# Shaping an antibody Fv against an NlpC/P60 domain

An aspartate in a surface loop, flanked by leucines and a proline and two places from an arginine, was the most distinctive residue of this site. It belonged to the target, an NlpC/P60 domain-containing protein from unclassified Hyphomicrobiales, and the binder was an antibody Fv. All structures and changes in binding described here were computed by a model, and none was measured.

Target sequence: MWGGRSAFGLDCSGLVQTALAACGIAAPRDSDQQESALGTALPLDARLRRGDLLFWAGHVGIVEDEATLLHANAFAMEVAREPLPRALARIAEKTPLRSIKRLGI

Starting design: VH: EVQLVQSGAEVKKPGESLKISCKGSGYTFTKSWIGWVRQMPGKGLEWMGVIYPDDSDTRYSPSFQGQVTISADKSISTAYLQWSSLKASDTAMYYCARREYDESLDDDGGLKEVWGKGTTVTVSS VL: QSVLTQPPSASGTPGQRVTISCSGSSSNIVDNLIYWYQQLPGTAPKLFIYRNNKRASGVPDRFSGSKSGTSASLAISGLRSEDEADYYCAALFIGLQIFVFGTGTKVTVL

This is the structural model for those sequences.
């Protein structure tokens, strides 16, 4: 019996997939496919709105409001609500924000 | 045409209050960030903060947090910069600027940014 | 705490290429969007470059922006007498709408 039974927690793209499924929206499993398939791309200086998807290399989060990011925190292996300014600054130390996607709903 | 019209020059004494204005026209006022920039005589540009008038989302430079109040009255398309107690060091030119973002990635026409002509504030005894 | 440092001055003769540097850190250059402004004497600043390397509406194509590492640059090719002005870099902190100006560079055309 390998990894699937011992793995826990919702990874970042699984969180997005689950959140969108709760809204009746099908989404791909991994973040690169989500980035290519979901929503309309915005310029990186756009004003963020609730429901916007933020993509980094290998990571994705959801803007809950202009002050809060909802994502799976790899440090704690759990879903977290993190202040958006803190999350942007912390993740940017490792990899820059790659894209912003806005769903048309 | 898009314009930002700033209120006239001010001569004040230390300790007095002041509220200067920036009236926008020719665009949807509530859907643009309005920023304030200070320039002390002979000095560089200093970003003070911005407001998004639709919901009054306001962001300040750490250097100006608690020193000024940025506000807007969307019913008259006007943004404000306000001091409760002026200091001589507040003597400067103050610009407002509209930061327009095209939310589309198609920017073939180039971004436009509109600035007011500035309001001179002189604070002296 | 973020400081964007520019040389206080730069100069060239008509037709030369002038480059203005804007030096910072990962937190204010690498991670963010760089803008450039021209300020003619006695006037409000004018946006020249946005999103690192895009020219604003009406800006001549002899102006270009670039970003590499912890530094950004504005280049003026074919310098002209009307380019004599102060130039400011600025960083827009992505997602935060926080903006920081550089120290400014006076360009003189000799």
């Amino acid at each position: 019996m390998w990894g699937g039974r011992s793995a826990f927690g919702l990874d970042c793209s699984g969180l997005v997939q689950t959140a969108l499924a709760a809204c009746g929206i099908a989404a791909p499993r991994d973040s690169d496919q989500q980035e290519s398939a979901l929503g309309t791309a915005l310029p990186l200086d756009a004003r963020l709105r609730r429901g916007d998807l933020l993509f980094w290399a290998g990571h994705v989060g959801i803007v809950e409001d202009e002050a809060t990011l909802l994502h799976a925190n790899a440090f704690a292996m759990e879903v977290a609500r993190e202040p958006l300014p803190r999350a942007l600054a912390r993740i940017a130390e490792k990899t820059p924000l790659r894209s912003i996607k806005r769903l048309g709903i | 045409e898009v314009q930002l019209v700033q209120s006239g020059a001010e001569v004040k004494k230390p300790g007095e209050s002041l509220k200067i204005s920036c009236k926008g026209s020719g665009y949807t006022f509530t859907k643009s960030w309005i920023g304030w920039v200070r320039q002390m005589p002979g000095k560089g540009l200093e970003w003070m903060g911005v407001i998004y008038p639709d919901d009054s989302d306001t962001r300040y430079s750490p250097s100006f947090q608690g020193q000024v109040t940025i506000s807007a009255d969307k019913s008259i398309s006007t943004a404000y910069l306000q001091w409760s107690s002026l200091k001589a060091s507040d003597t400067a030119m103050y610009y407002c600027a509209r930061r327009e973002y095209d939310e589309s990635l198609d920017d073939d026409g180039g971004l436009k940014e509109v600035w007011g002509k500035g309001t001179t504030v002189t604070v002296s005894s | 705490q973020s400081v964007l440092t520019q040389p206080p001055s730069a100069s060239g003769t008509p037709g030369q290429r002038v480059t203005i540097s804007c030096s910072g850190s990962s937190s204010n250059i690498v991670d963010n969007l760089i803008y450039w402004y021209q300020q003619l004497p006695g006037t409000a600043p004018k946006l020249f470059i946005y999103r690192n390397n895009k020219r604003a509406s009406g800006v001549p194509d002899r102006f270009s922006g670039s970003k590499s590492g912890t530094s950004a640059s504005l280049a003026i090719s074919g310098l002209r007498s009307e380019d004599e002005a102060d130039y400011y870099c600025a960083a827009l902190f992505i997602g935060l709408q926080i903006f920081v100006f550089g120290t400014g560079t006076k360009v003189t055309v000799l």

Numbering ran sequentially along each chain, without an antibody numbering scheme. Binder residues are marked VH or VL, and unmarked residues belong to the target.

In the starting model, that aspartate, D45, formed a salt bridge with VL R51 and a hydrogen bond with VL Y35, with VL L33 and VL L92 packed around it. Nearby R47 lay against VH W33 and VH Y52 and paired with VH D55 and VH D57. Each step was built on the running best and compared with it.

## Step 1: VL N to K at position 32

The first substitution was N to K at position 32 of VL, in CDR-L1, where the asparagine had no consistent contact with the target. Predicted affinity increased, and the variant became the running best.

The lysine made no consistent contact either, and VH Y101 stopped packing against D45. These contacts did not explain the gain, though an indirect effect on loop shape or charge was possible.

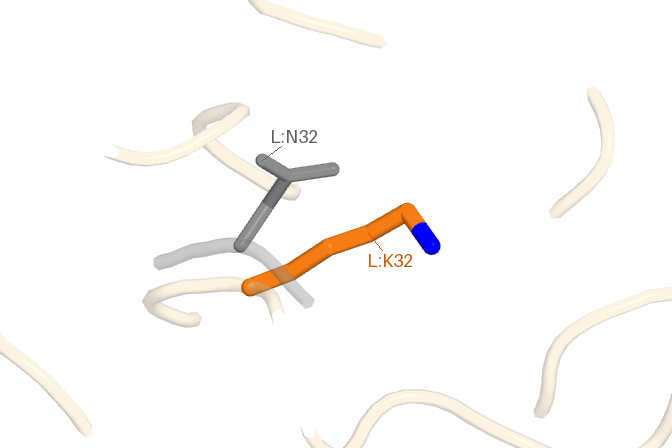
VL N to K at position 32, with the old side chain gray, the new one orange and no target residue (blue in the close-ups) near enough to draw. Each close-up shows one of several predicted models, with close polar atoms joined by dashes; the text follows the consensus of the predictions, so the two can differ.

## Step 2: VH D to W at position 57

VH D57, in CDR-H2, formed a salt bridge with R47. With D to W at position 57, predicted affinity was far lower, and the substitution was dropped.

The model could not place this variant reliably, so no new contacts could be read. Trading a charge pair for a bulky ring may have been costly in this background, but that reading was tentative.

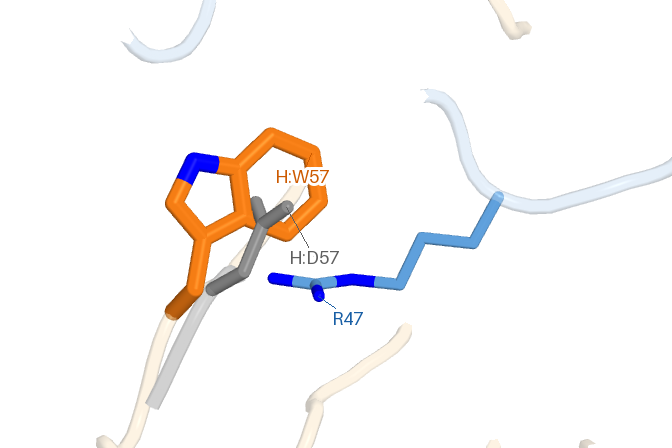
VH D to W at position 57 beside target R47, with the variant laid onto the earlier pose.

## Step 3: VH D to P at position 55

Next came D to P at position 55 of VH, replacing the other CDR-H2 aspartate paired with R47. Predicted affinity decreased sharply, and the running best stood.

Again no trustworthy pose emerged. Proline has no charge to offer an arginine and also restricts the backbone, so either property could have disturbed this loop.

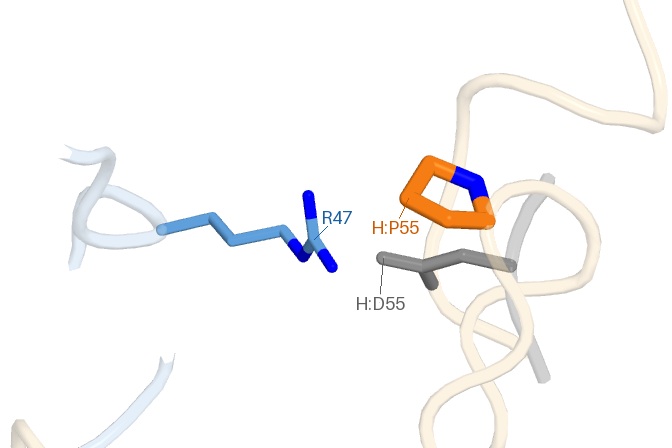
VH D to P at position 55 beside target R47, with the variant laid onto the earlier pose.

## Step 4: VH S to T at position 104

In CDR-H3, VH S104 only grazed P43. The substitution S to T at position 104 left predicted affinity essentially unchanged and was not kept.

Threonine brushed P43 just as lightly. At the rim of the interface, its extra methyl group apparently found little to engage.

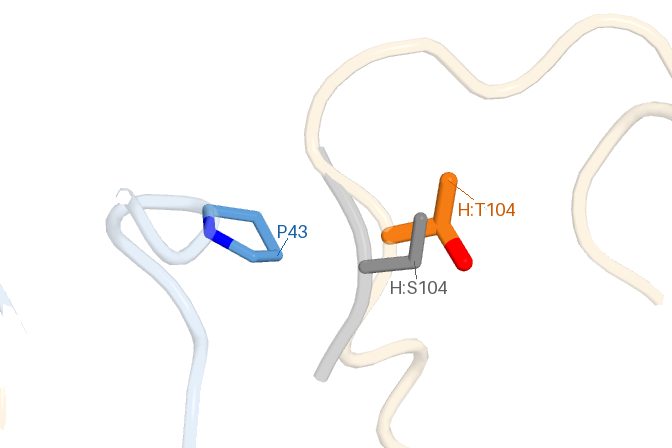
VH S to T at position 104, shown with target P43.

## Step 5: VL L to V at position 92

VL L92, in CDR-L3, rested against D45 before the substitution L to V at position 92. Predicted affinity was lower, so the leucine stayed.

Valine made no lasting contact, and the pose shifted. VL F93 came to lie against P85 and L88, while VL L96 lost P85. The shorter side chain probably could not reach D45, and the rearranged packing did not appear to compensate.

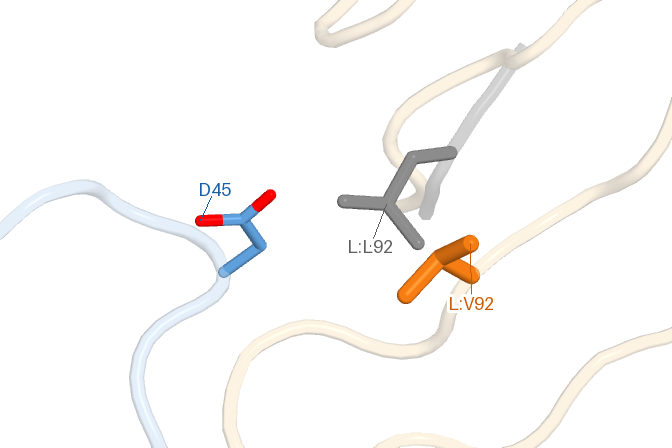
VL L to V at position 92, shown with target D45.

## Step 6: VL G to I at position 95

This step made G to I at position 95 of VL, where the CDR-L3 glycine lightly touched L48. Predicted affinity decreased, and the variant was set aside.

Yet the isoleucine packed against L48, L84 and L88, seemingly a good hydrophobic match. Glycine permits backbone angles and close approaches that other residues do not, and losing these may have cost more than the packing returned.

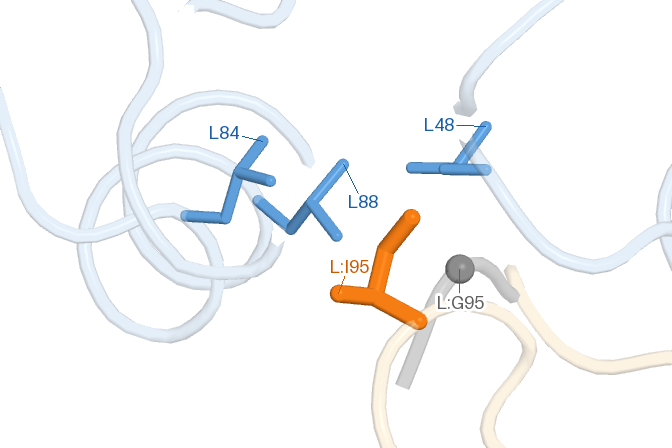
VL G to I at position 95, shown with target L48, L84 and L88.

## Step 7: VH R to K at position 99

In the running best, VH R99 of CDR-H3 formed a salt bridge with D45. After R to K at position 99, predicted affinity was about the same, and the arginine was retained.

The lysine did not hold on to the target. VH Y101 and VL Y35 gained packing against D45, while VL D31 lost its contact with A92. The salt bridge thus seemed dispensable, perhaps because other residues closed around the aspartate.

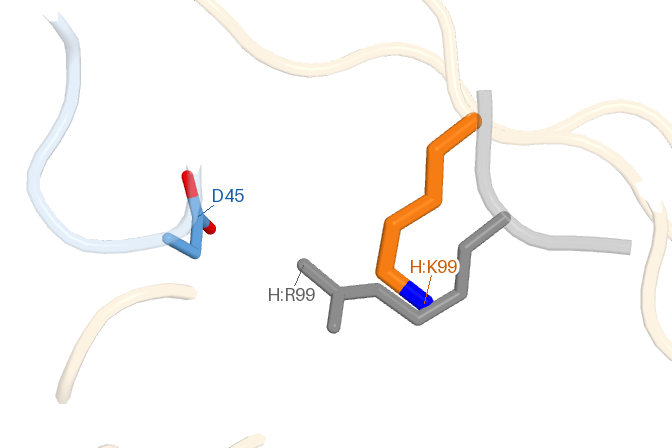
VH R to K at position 99, shown with target D45.

## Step 8: VH D to W at position 57, VL N to S at position 28 and VL I to L at position 29

Three substitutions came together: D to W at position 57 of VH, and N to S at position 28 and I to L at position 29 of VL. VH D57 was paired with R47, while neither CDR-L1 residue regularly touched the target. Predicted affinity was higher, and all three entered the running best.

VH W57 packed against R47 and E66 and hydrogen-bonded to E66, and VL Q97 gained packing against R47. VL S28 and VL L29 stayed out of contact. An indole suits such a spot, since it can lie along an arginine and donate a hydrogen bond to a glutamate.

However, the same tryptophan alone had sharply lowered predicted affinity in step 2. The gain belonged to the combination, and the contacts did not reveal how the VL substitutions mattered.

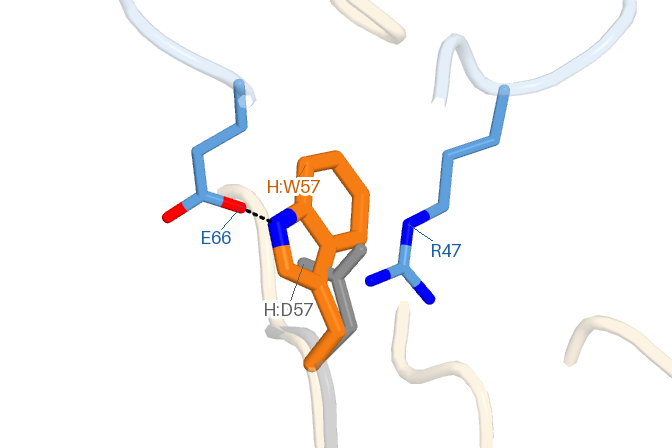
VH D to W at position 57 with target R47 and E66, the old binder laid onto the new pose.

## Step 9: VH W to D at position 57, VH L to E at position 105 and VL L to F at position 96

This step combined W to D at position 57 and L to E at position 105 of VH with L to F at position 96 of VL. VH W57 had engaged R47 and E66, VH L105 had covered A41, L42 and P43, and VL L96 had rested on the helix residues P85 and L88. Predicted affinity decreased, and none was carried forward.

VH D57 regained its salt bridge with R47, but both it and VH D55 sat near the like charge of E66. VH E105 made no stable contact, VL F96 held only P85, and VL Q97 lost its packing against R47. Repulsion and lost hydrophobic contact were both plausible causes, and their effects could not be separated.

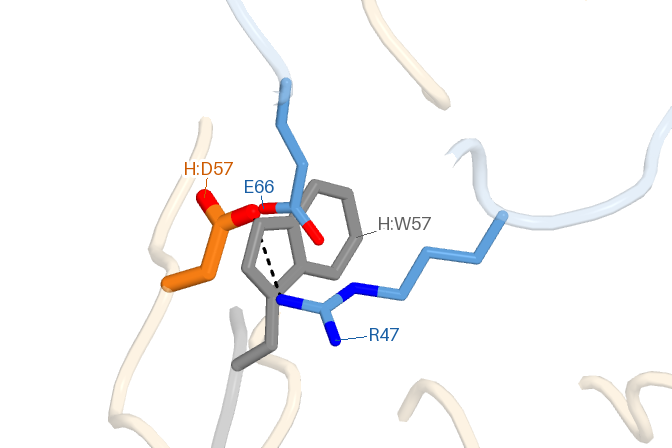
VH W to D at position 57, shown with target R47 and E66.

## Step 10: VH W to S at position 33

VH W33, in CDR-H1, packed against R47. The substitution W to S at position 33 increased predicted affinity, giving a new running best.

The serine had no regular contact with the target. Elsewhere, VH D54 gained a salt bridge with R49, and VL D31 lost A92. With VH Y52 and VH W57 already against R47, this ring may have been redundant, and its removal may have let CDR-H2 settle toward R49.

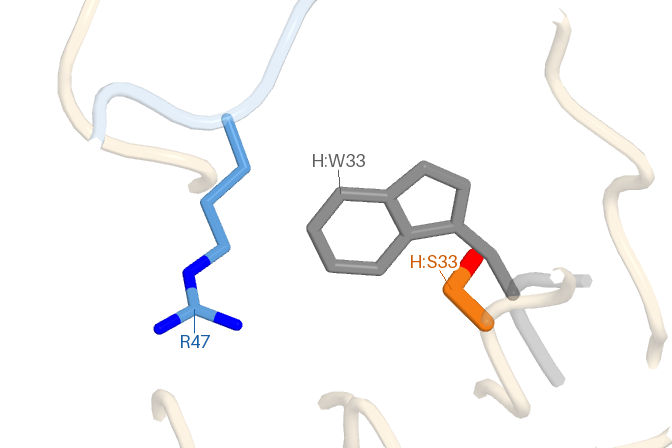
VH W to S at position 33, shown with target R47.

## Step 11: VH Y to F at position 52, VL L to F at position 33 and VL R to M at position 51

Here Y to F at position 52 of VH accompanied L to F at position 33 and R to M at position 51 of VL. VH Y52 had lain against R47 and VL L33 against L44 and D45, while VL R51, in CDR-L2, had packed on P43 and D45 and formed a salt bridge with the latter. Predicted affinity was lower, and the running best was unchanged.

Both phenylalanines kept their predecessors' contacts, but VL M51 retained only packing against D45. VH Y101 picked up P43, whereas VL V30 lost P96 and VL Q97 lost a hydrogen bond to the A46 backbone. Removing a positive partner from the enclosed aspartate was a likely cost, though no variant tested that alone.

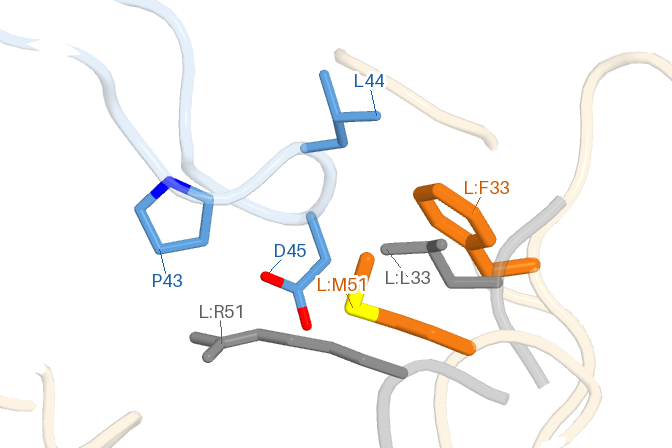
VL L to F at position 33 and VL R to M at position 51, shown with target P43, L44 and D45.

## Step 12: VH L to Y at position 105

VH L105 spanned A41, L42 and P43 from CDR-H3. With L to Y at position 105, predicted affinity barely moved, and the leucine remained.

Tyrosine packed only against P43, while VH D55 gained a salt bridge with R49. A ring can sit well on a proline, and that fit or the new charge pair may have offset the narrower coverage.

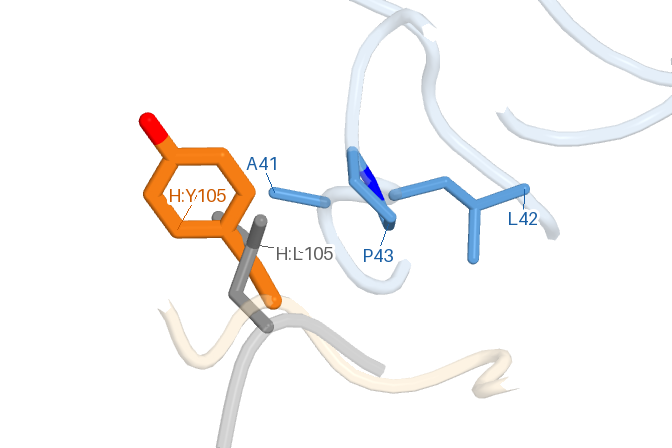
VH L to Y at position 105, shown with target A41, L42 and P43.

## Step 13: VL Y to D at position 35

The substitution Y to D at position 35 of VL replaced a CDR-L1 tyrosine that hydrogen-bonded to D45. Predicted affinity was much lower, and the variant was discarded.

The model found no dependable pose. Aspartate was presumably too short to replace the hydrogen bond, and it would have brought a negative charge toward the already negative D45.

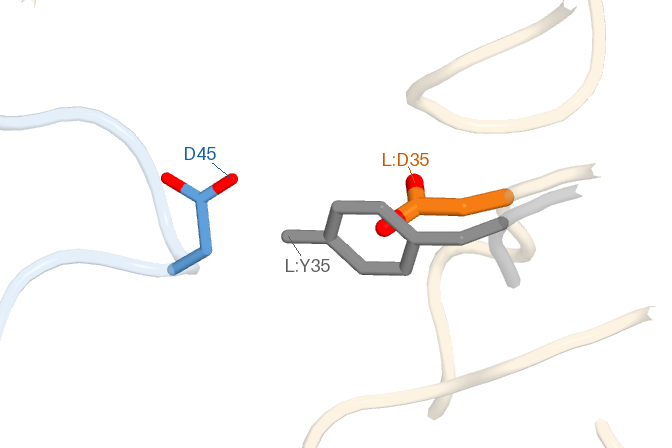
VL Y to D at position 35 beside target D45, with the variant laid onto the earlier pose.

## Step 14: VH S to Q at position 104

VH S104 now brushed A41, L42 and P43. The substitution S to Q at position 104 made no appreciable difference to predicted affinity and was not adopted.

Glutamine only skimmed A41 and P43. Together with the threonine of step 4, this suggested a peripheral position tolerant of neutral polar side chains.

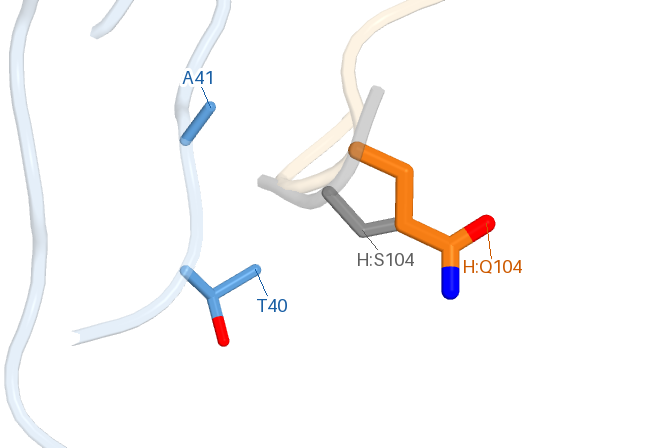
VH S to Q at position 104, shown with target T40 and A41.

## Step 15: VL G to R at position 95

VL G95 made glancing contact with L44, L48, L84 and L88. On G to R at position 95, predicted affinity decreased steeply, so the glycine was kept.

The Fv took a different pose, in which the arginine hydrogen-bonded to the backbone of L44 and A46 and packed against D45 and L48. As with isoleucine, added contacts brought no benefit. A long, charged side chain probably could not fit among these leucines in the earlier arrangement.

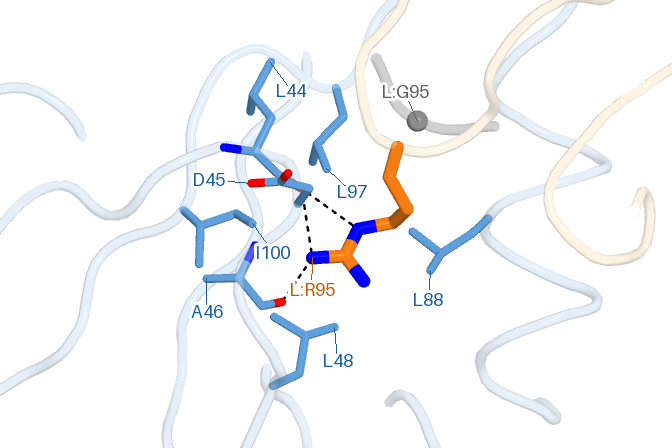
VL G to R at position 95 with target L44, D45, A46, L48 and L88, the old binder laid onto the new pose.

## Step 16: VH Y to P at position 52, VH L to M at position 111 and VL G to D at position 95

This step joined Y to P at position 52 and L to M at position 111 of VH with G to D at position 95 of VL. VH Y52 had packed against R47, VH L111 in CDR-H3 had grazed D45, and VL G95 had lightly touched the leucine cluster. Predicted affinity was far lower, and the running best stood.

No reliable pose was obtained, and no single substitution could be blamed. Proline removed a ring from R47 and may have distorted CDR-H2, while aspartate placed a charge near leucines.

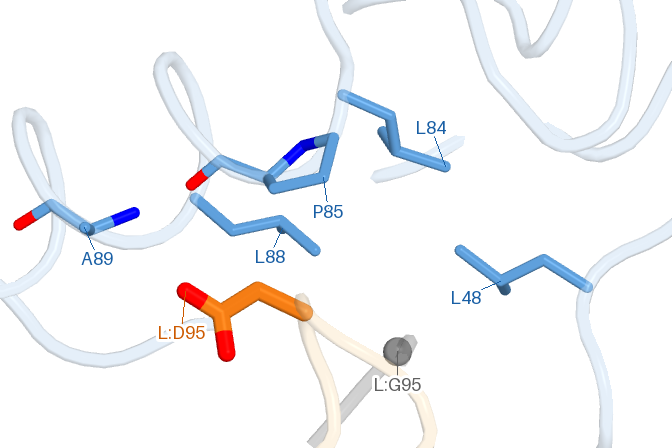
VL G to D at position 95 with target L48, L84, P85, L88 and A89, the variant laid onto the earlier pose.

## The final design

The best design overall came from step 10. In VH it carried W to S at position 33 and D to W at position 57. In VL it carried N to S at position 28, I to L at position 29 and N to K at position 32. Its predicted affinity was far higher than that of the starting design, and the model was moderately confident in its interface.

Final design: VH: EVQLVQSGAEVKKPGESLKISCKGSGYTFTKSSIGWVRQMPGKGLEWMGVIYPDDSWTRYSPSFQGQVTISADKSISTAYLQWSSLKASDTAMYYCARREYDESLDDDGGLKEVWGKGTTVTVSS VL: QSVLTQPPSASGTPGQRVTISCSGSSSSLVDKLIYWYQQLPGTAPKLFIYRNNKRASGVPDRFSGSKSGTSASLAISGLRSEDEADYYCAALFIGLQIFVFGTGTKVTVL

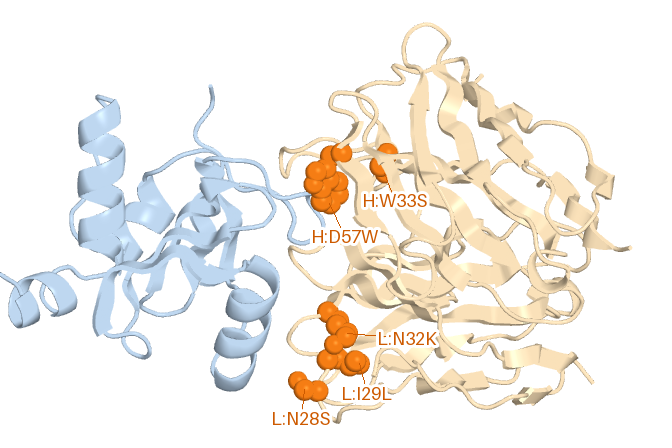
The final complex, with the target pale blue, the binder pale orange and the side chains that differ from the start as orange spheres.

## What the predictions favored at this site

Around D45, the predictions favored a hydrogen-bonding tyrosine at VL 35, a leucine at VL 92 and, less certainly, a positive arginine at VL 51. VL Q97 supported this core through hydrogen bonds to the backbone of D45 and A46.

R47 was best served by aromatic rings at VH 52 and VH 57 and an aspartate at VH 55, with a small serine preferred to tryptophan at VH 33. The tryptophan at VH 57 was favored only alongside the substitutions at VL 28 and VL 29. The acidic VH D54 paired with R49, and VH E103 with both R49 and R102.

Nonpolar side chains covered the rest: VL L33 and VL I94 at L44, VL L96 at P85 and L88, VL V30 at P96, and leucine or tyrosine at VH 105 against P43. VH 104 tolerated the neutral polar residues tried, and VH 99 tolerated lysine.

The predictions argued against an acid in place of VL Y35, a shorter side chain at VL 92 and proline in CDR-H2. They also favored keeping glycine at VL 95, even where a larger residue made more contact.